A phenylalanine, its flat nonpolar ring projecting from a strand, was the landmark of this site on a peptidase C1A papain C-terminal domain-containing protein from Rotaria. The binder was a helical miniprotein of 63 residues. All structures were modelled, and effects on binding were predicted from those models rather than measured.

Target sequence: MPVHIGEKLYKRAPTNDEVALKTLLRKHGPMFIAFNVGNQKSASSLQIDISKIFNSYSSGIFDVPGCNERPLQNHAMLLVGYGHDKITGLDYWKVKNSWSTRWGENGFIRIRRGVNMGGIATNAYYIGSLSLS

Starting binder: MDDEEFEEFRKKVSYIDISEIKKMEDDIVKGLREDGSSDKQIESFKKGFKAAVKYLIEYFKNN

This is the structural model for those sequences.
């Protein structure tokens, strides 16, 4: 089995490309992502306190305008899946957060897919050493 | 076929090299500093990153 000795065994997904992110997730499995969970300022004039909204997330699909603009990704999570919610009509990413099972949906968050919410596709990484077909 | 995708991933995760995960953290942190992240933001990122790695390892150890 080929292993890239002395080379990087992880690779960055194409920046801001959620179609590629979906393909890579299917091919290589869960991916490390960086996400904008706020720091009192959004990247835009919206002045939204993303940190308060994210900290209090309990259920549903996270869809916060302004979270996807020039995001400074300051929190790492694990992208584990994706889906489509027939009730809301929204596509989503399924992401594991590290803040206990009492946060969100048993420790997970569904994040709207298709708008680079929170910069989810900006600094995503997968394990390239799993280049086995 | 999400269930099938997870089964295929579980087999692949057994090849993750922990030393490469640390290098990945270092590279991302370097980029965050270049993009203007503060030391406090970077420490928060590192905590989340380590938790994600721990979750990934435990998830696939348990099949």
């Amino acid at each position: 089995m080929p292993v890239h000795i002395g080379e990087k065994l992880y690779k960055r997904a194409p920046t801001n490309d959620e179609v590629a992110l979906k393909t890579l997730l299917r091919k290589h499995g869960p991916m490390f992502i960086a996400f904008n969970v706020g720091n009192q300022k959004s990247a835009s004039s919206l002045q939204i306190d993303i940190s308060k909204i994210f900290n209090s997330y309990s259920s549903g699909i996270f869809d916060v305008p302004g979270c996807n603009e020039r995001p400074l990704q300051n929190h790492a999570m694990l992208l584990v899946g994706y889906g489509h919610d027939k009730i809301t009509g929204l596509d989503y990413w399924k992401v594991k957060n590290s803040w206990s099972t009492r946060w969100g949906e048993n420790g997970f968050i569904r994040i709207r897919r298709g708008v680079n919410m929170g910069g989810i596709a900006t600094n995503a990484y997968y394990i390239g050493s799993l280049s086995l077909s | 076929m999400d269930d099938e995708e997870f089964e295929e991933f579980r087999k692949k995760v057994s090849y993750i090299d922990i030393s490469e995960i640390k290098k990945m953290e270092d590279d991302i942190v370097k980029g965050l500093r270049e993009d203007g992240s503060s030391d406090k933001q970077i420490e928060s990122f590192k905590k989340g990153f380590k938790a994600a790695v721990k979750y990934l390892i435990e998830y696939f150890k348990n099949n």

## Gln41

Phenylalanine in place of Gln41, in the binder's third helix, was predicted to leave binding about the same. Neither this variant nor the starting binder could be placed reliably on the target, so there were no contacts to compare. The starting sequence remained the working design.

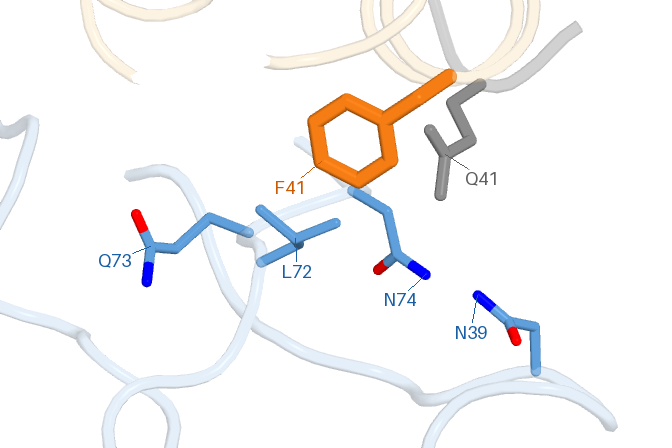
Phenylalanine in place of Gln41 near target Leu72, Gln73 and Asn74, with the old side chain gray, the new one orange and target residues blue. The close-ups each come from a single predicted structure, whose polar contacts are dashed; the description keeps to bonds found in a majority of the models.

## Tyr15

Alanine in place of Tyr15, in the first helix, was predicted to boost binding, and the variant became the working design. Its predecessor had no reliable placement, and the alanine made no lasting contact with the target. Any benefit of removing the ring was probably indirect.

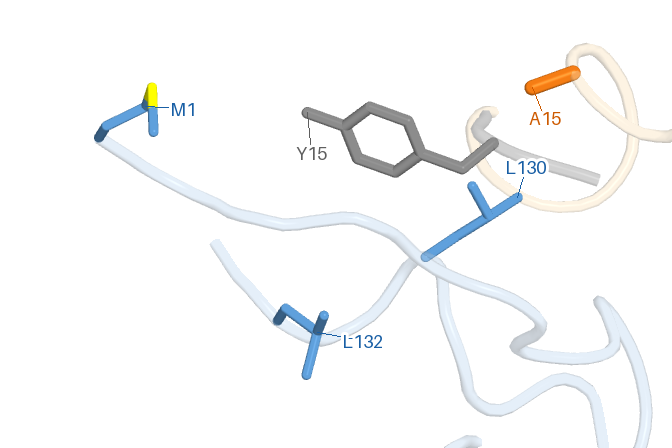
Alanine in place of Tyr15, with target Met1, Leu130 and Leu132.

## Glu20

With asparagine in place of Glu20, in the second helix, predicted binding hardly moved. Both side chains lay against target Leu9, suggesting that the charge mattered little. The binder shifted, bringing its Tyr55 onto target Leu78 and its Leu56 onto target Pro30, while its Met1 and Phe9 left that proline. The mutation was not kept.

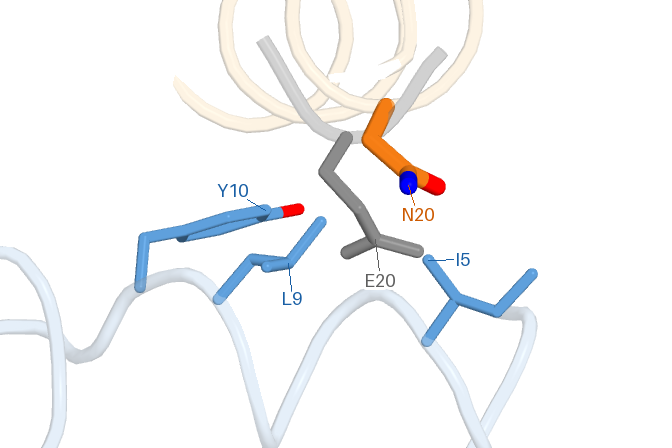
Asparagine in place of Glu20, with target Ile5, Leu9 and Tyr10.

## Tyr55

Aspartate in place of Tyr55, in the third helix, made no appreciable difference to predicted binding. The ring had rested on target Lys96, and the carboxylate formed a salt bridge with it instead, while binder Ala52 reached target Met77. The charge pair may only have repaid the lost packing. Tyrosine stayed.

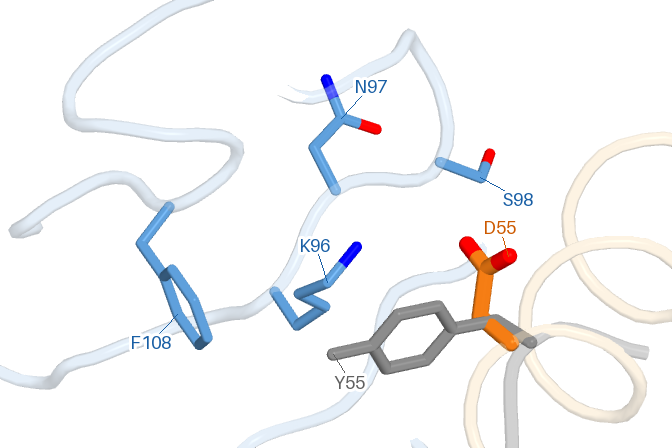
Aspartate in place of Tyr55, with target Lys96, Asn97 and Ser98.

## Asp27

Methionine in place of Asp27, in the second helix, was predicted to diminish binding and was dropped. The aspartate had formed a salt bridge with target Lys8, hydrogen-bonded to target Tyr10 and packed against that ring and target Tyr125. Methionine lacks the carboxylate for those polar interactions, which may explain why the variant had no dependable pose.

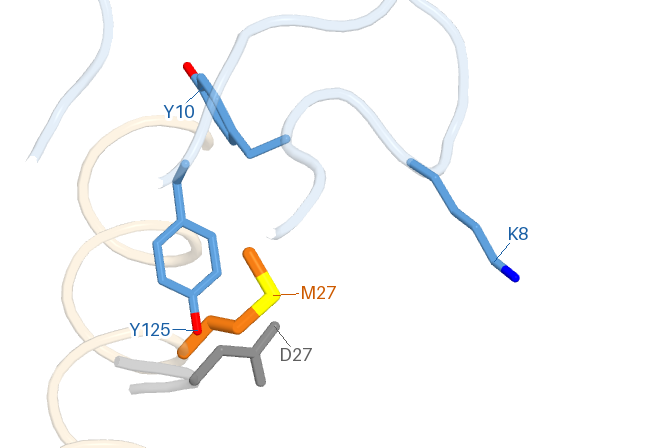
Methionine in place of Asp27, with target Lys8, Tyr10 and Tyr125.

## Met1 and Met24

Lysine in place of Met1 and arginine in place of Met24 were together predicted to diminish binding sharply. Binder Met1, at the chain's tip, had covered target Gly29 and Pro30, and Met24, in the second helix, had lain against target Tyr10 and Phe32. The discarded variant had no clear placement. Charges probably suited these largely nonpolar surfaces poorly, though neither mutation was tested alone.

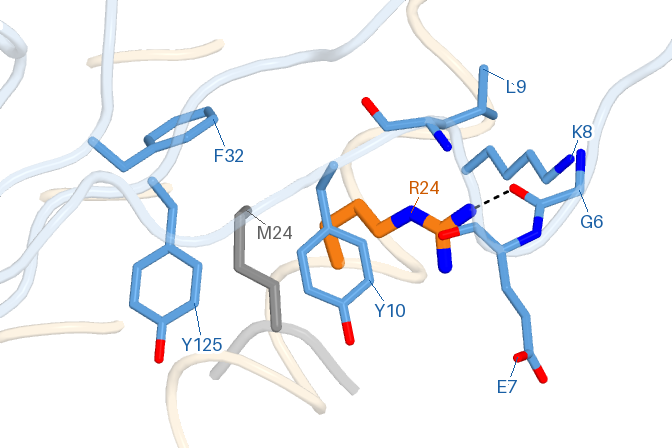
Arginine in place of Met24, with target Leu9, Tyr10, Phe32 and Tyr125.

## Phe6

Predicted binding was essentially unchanged by leucine in place of Phe6, in the first helix. The ring had only grazed target Pro30, and leucine found no regular partner, so there seemed little to lose. The working design stood.

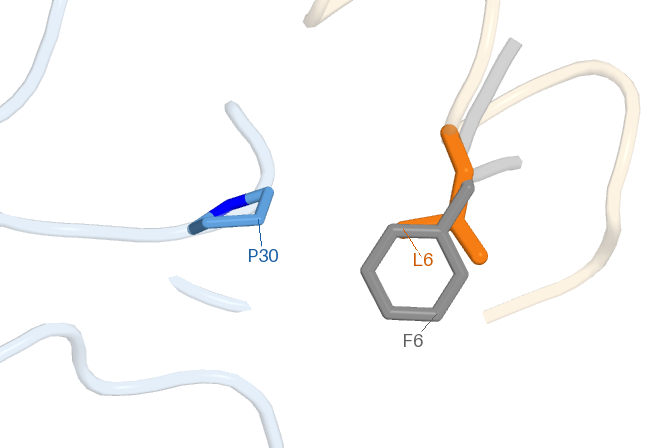
Leucine in place of Phe6, with target Pro30.

## Gly31

Asparagine in place of Gly31, in the second helix, was predicted to boost binding and was adopted. Glycine had scarcely reached target Asn123, whereas the new amide hydrogen-bonded to both that residue and target Tyr125. Binder Ile28 also settled against Asn123. A side chain able to donate and accept hydrogen bonds apparently suited this polar patch.

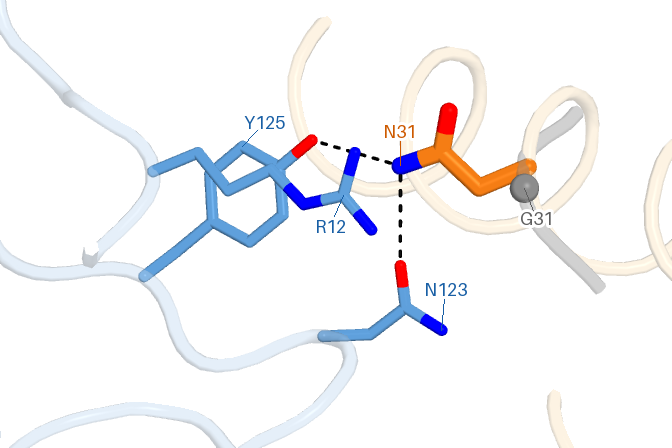
Asparagine in place of Gly31, with target Arg12, Asn123 and Tyr125.

## Lys12 and Leu32

A variant with glutamate in place of both Lys12 and Leu32 was predicted to diminish binding greatly and was set aside. Lys12, in the first helix, had hydrogen-bonded to the backbone of target His28 and Ile127; Leu32, in the second, had packed against target Gln73. No trustworthy pose remained. Glutamate can neither donate to backbone carbonyls nor match leucine's nonpolar surface, so either change could have been responsible.

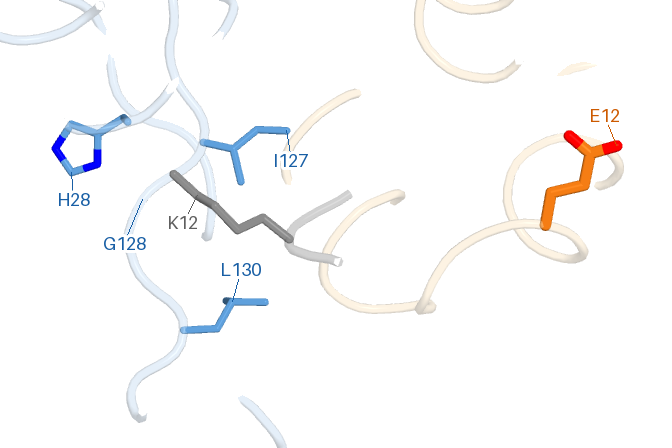
Glutamate in place of Lys12, laid onto the earlier design's pose, with target His28, Ile127 and Leu130.

## Glu20 and Phe45

Alanine in place of Glu20, combined with lysine in place of Phe45, was predicted to diminish binding steeply. Glu20 had merely brushed target Lys8, Leu9 and Tyr10. Phe45, in the third helix, had nestled among target Ala34, Asn74, His75 and Ala76, its backbone hydrogen-bonded to that of Asn74. The variant could not be placed reliably and was dropped. Exchanging that ring for a charge seemed the likelier cause, but was not isolated.

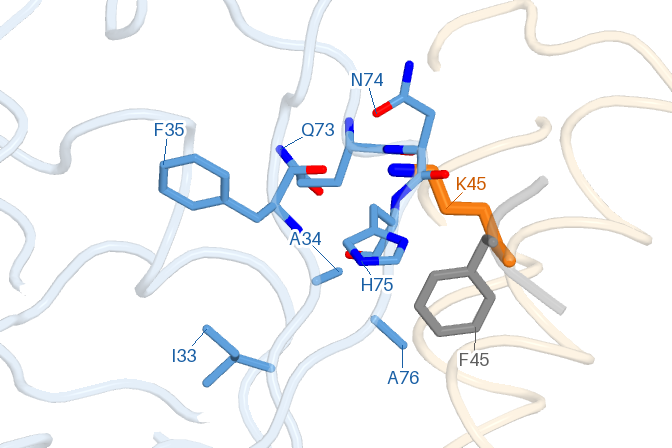
Lysine in place of Phe45, laid onto the earlier design's pose, with target Ala34, Asn74, His75 and Ala76.

## Phe6 and Ile28

Methionine in place of Phe6 and valine in place of Ile28 were jointly predicted to diminish binding. Position 6 lost its contact with target Pro30. In the second helix, the shorter valine kept target Tyr125 but no longer reached target Asn123. Both losses may have contributed, and neither mutation was retained.

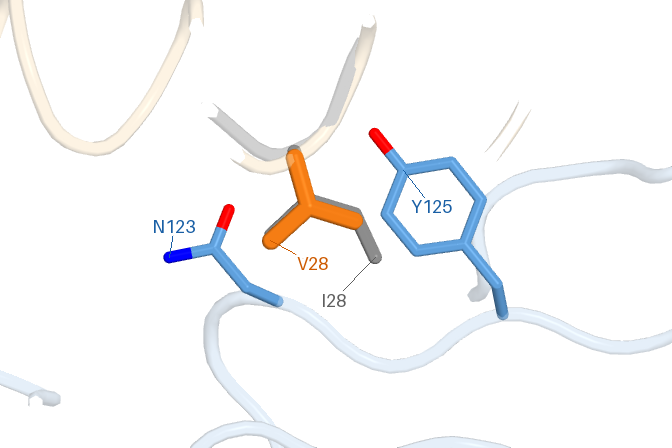
Valine in place of Ile28, with target Asn123 and Tyr125.

## Ser37

Tryptophan in place of Ser37, in the loop between the second and third helices, was predicted to diminish binding severely. Serine had skimmed target Leu72 and Gln73; the indole pressed against target Ala34, Gln73 and Asn74, and the binder moved. Binder Asp35 gained a salt bridge with target Arg12, but binder Ile28 and Asn31 lost target Asn123, and binder Leu32 lost Gln73. The bulk apparently displaced useful contacts, and serine stayed.

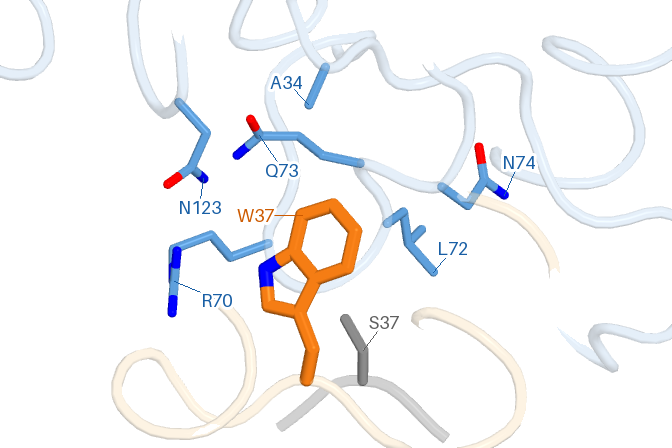
Tryptophan in place of Ser37, with target Ala34, Gln73, Asn74 and Asn123.

## Val53

Isoleucine in place of Val53, in the third helix, was predicted to diminish binding and was not kept. Both packed on target Phe32, but binder Ala52 lost that ring and binder Gln41 lost target Asn74, although binder Asn31 reached target Arg12. The extra carbon may have nudged the helix away.

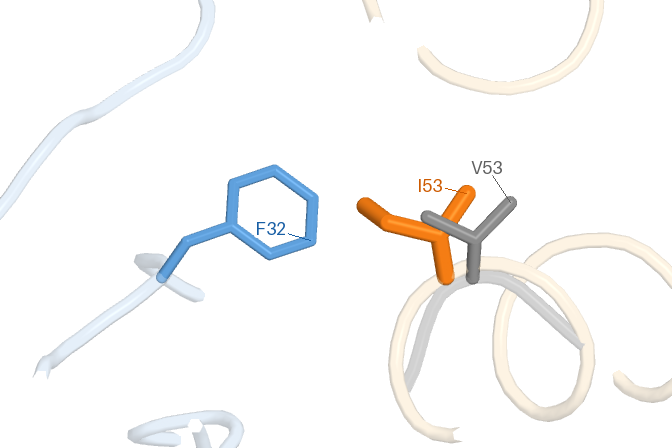
Isoleucine in place of Val53, with target Phe32.

## Ile16 and Gly36

Two loop mutations, phenylalanine in place of Ile16 and valine in place of Gly36, left predicted binding roughly level. Position 16 kept target Leu9 but lost target Ile127. Glycine had grazed target Leu72, whereas valine packed on target Asn74, from which binder Gln41 and Ser44 withdrew. Gains elsewhere, including binder Phe9 against target Leu130, seemed to balance the losses. Neither mutation went forward.

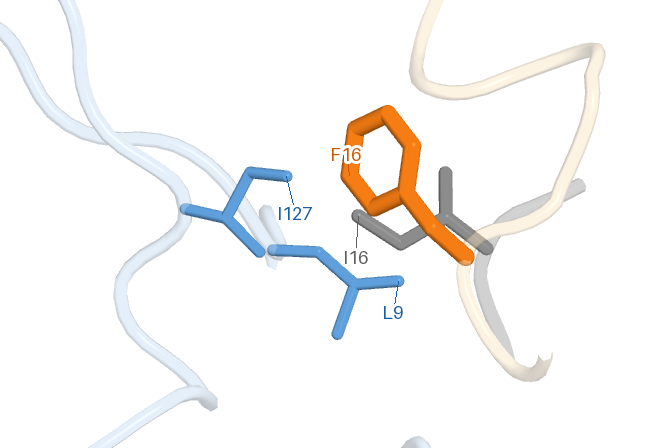
Phenylalanine in place of Ile16, with target Leu9 and Ile127.

## Ala52

Threonine in place of Ala52, in the third helix, was predicted to boost binding, giving a new working design. It preserved alanine's packing on target Phe32, extended to target Leu78 and hydrogen-bonded to the backbone of target Ala76. Its methyl and hydroxyl groups plausibly matched a spot where nonpolar side chains bordered accessible backbone.

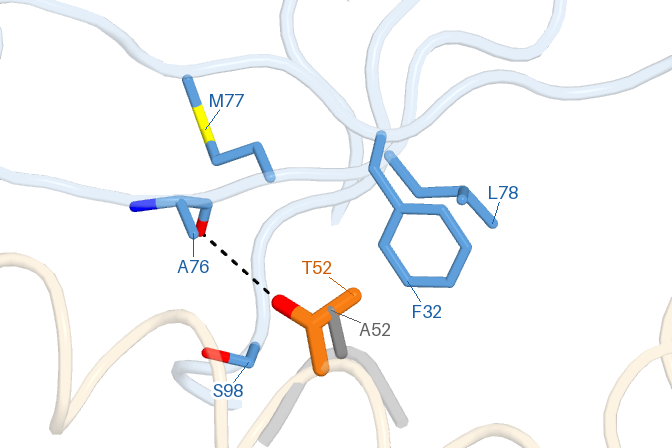
Threonine in place of Ala52, with target Phe32, Ala76 and Leu78.

## Ile28 and Tyr55

Methionine in place of Ile28 and aspartate in place of Tyr55 were together predicted to boost binding, and both were carried forward. The flexible methionine kept target Asn123 and Tyr125 and reached target Phe32 and Ile33, while its backbone hydrogen-bonded to Asn123. Aspartate again paired with target Lys96 and also touched target Ser98. Binder Asn31 gained a hydrogen bond to target Arg12. Aspartate alone had been neutral, which hinted at methionine's importance, but that comparison involved an earlier design.

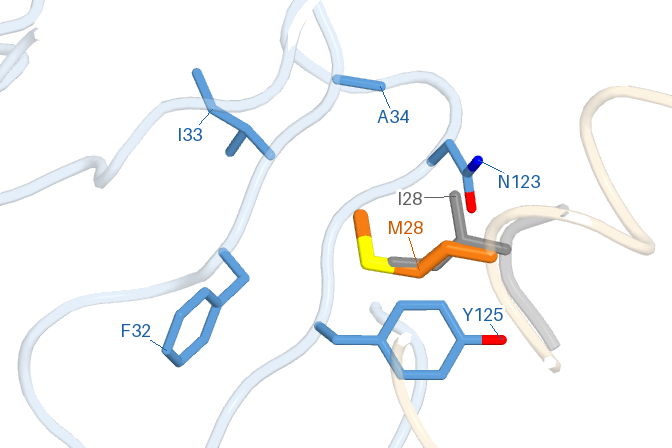
Methionine in place of Ile28, with target Phe32, Ile33, Asn123 and Tyr125.

## Gly48 and Ala51

Serine in place of Gly48 with proline in place of Ala51, both in the third helix, was predicted to boost binding, and the pair joined the working design. Where glycine had made only glancing contact, serine packed against target His75 and Ala76 and hydrogen-bonded to the latter's backbone. Proline, like alanine, just brushed target Ser98. Binder Val53 gained packing on target Phe32, while binder Met1, Phe6 and Phe9 lost contacts. Serine offered the more visible explanation, but proline might have helped by reshaping the helix.

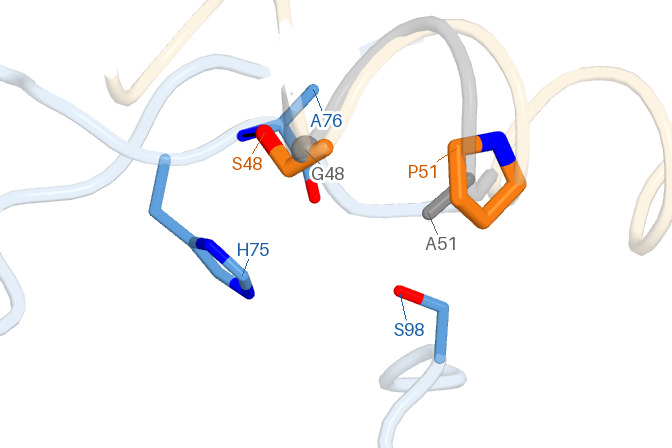
Serine in place of Gly48 and proline in place of Ala51, with target His75, Ala76 and Ser98.

## Leu56

Tyrosine in place of Leu56, in the third helix, was predicted neither to boost nor to diminish binding appreciably. It retained leucine's packing on target Pro30, Phe32 and Leu78 and added target Ile127. Leucine apparently covered this nonpolar patch well enough, and it stayed.

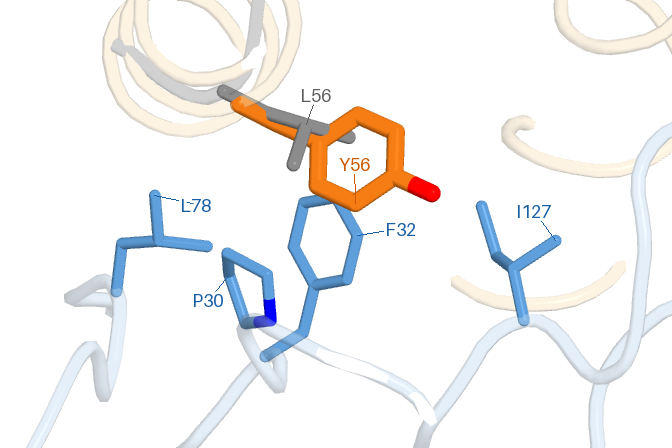
Tyrosine in place of Leu56, with target Pro30, Phe32, Leu78 and Ile127.

## What the target favored

The best design carried Ala15, Met28, Asn31, Ser48, Pro51, Thr52 and Asp55. It had a confidently modelled interface and was predicted to bind far better than the start.

Final binder: MDDEEFEEFRKKVSAIDISEIKKMEDDMVKNLREDGSSDKQIESFKKSFKPTVKDLIEYFKNN

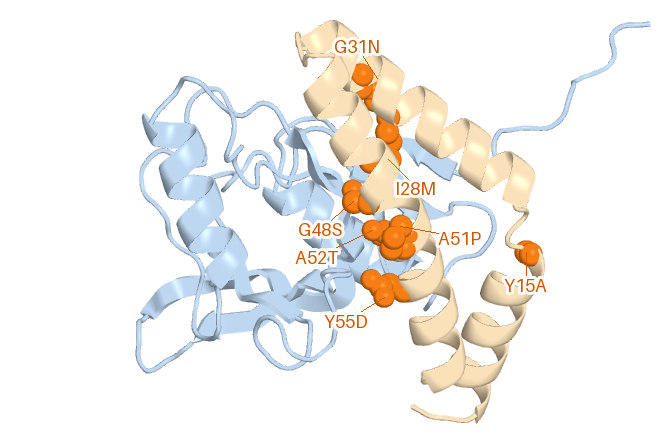
The final complex, with the target pale blue, the binder pale orange and side chains that differ from the start as orange spheres.

The predictions favored an interface carried by the binder's second and third helices. Nonpolar binder residues Met24, Met28, Phe49, Val53 and Leu56 surrounded target Phe32, and binder Phe45 lay against target Ala34 and Asn74 to Ala76. Small hydroxyl side chains at binder positions 48 and 52 bonded to the backbone of target Ala76. Polar partners completed the fit: binder Asp27 for target Tyr10, binder Asn31 for target Arg12, Asn123 and Tyr125, and binder Asp55 for target Lys96, though that salt bridge brought no predicted gain alone.

The predictions disfavored methionine at binder position 27, a bulky ring at 37 and even slight enlargement of Val53. With less certainty, since these mutations came in pairs, they also argued against shortening residue 28, reversing the charge of Lys12, or putting charges at positions 1, 24, 32 and 45.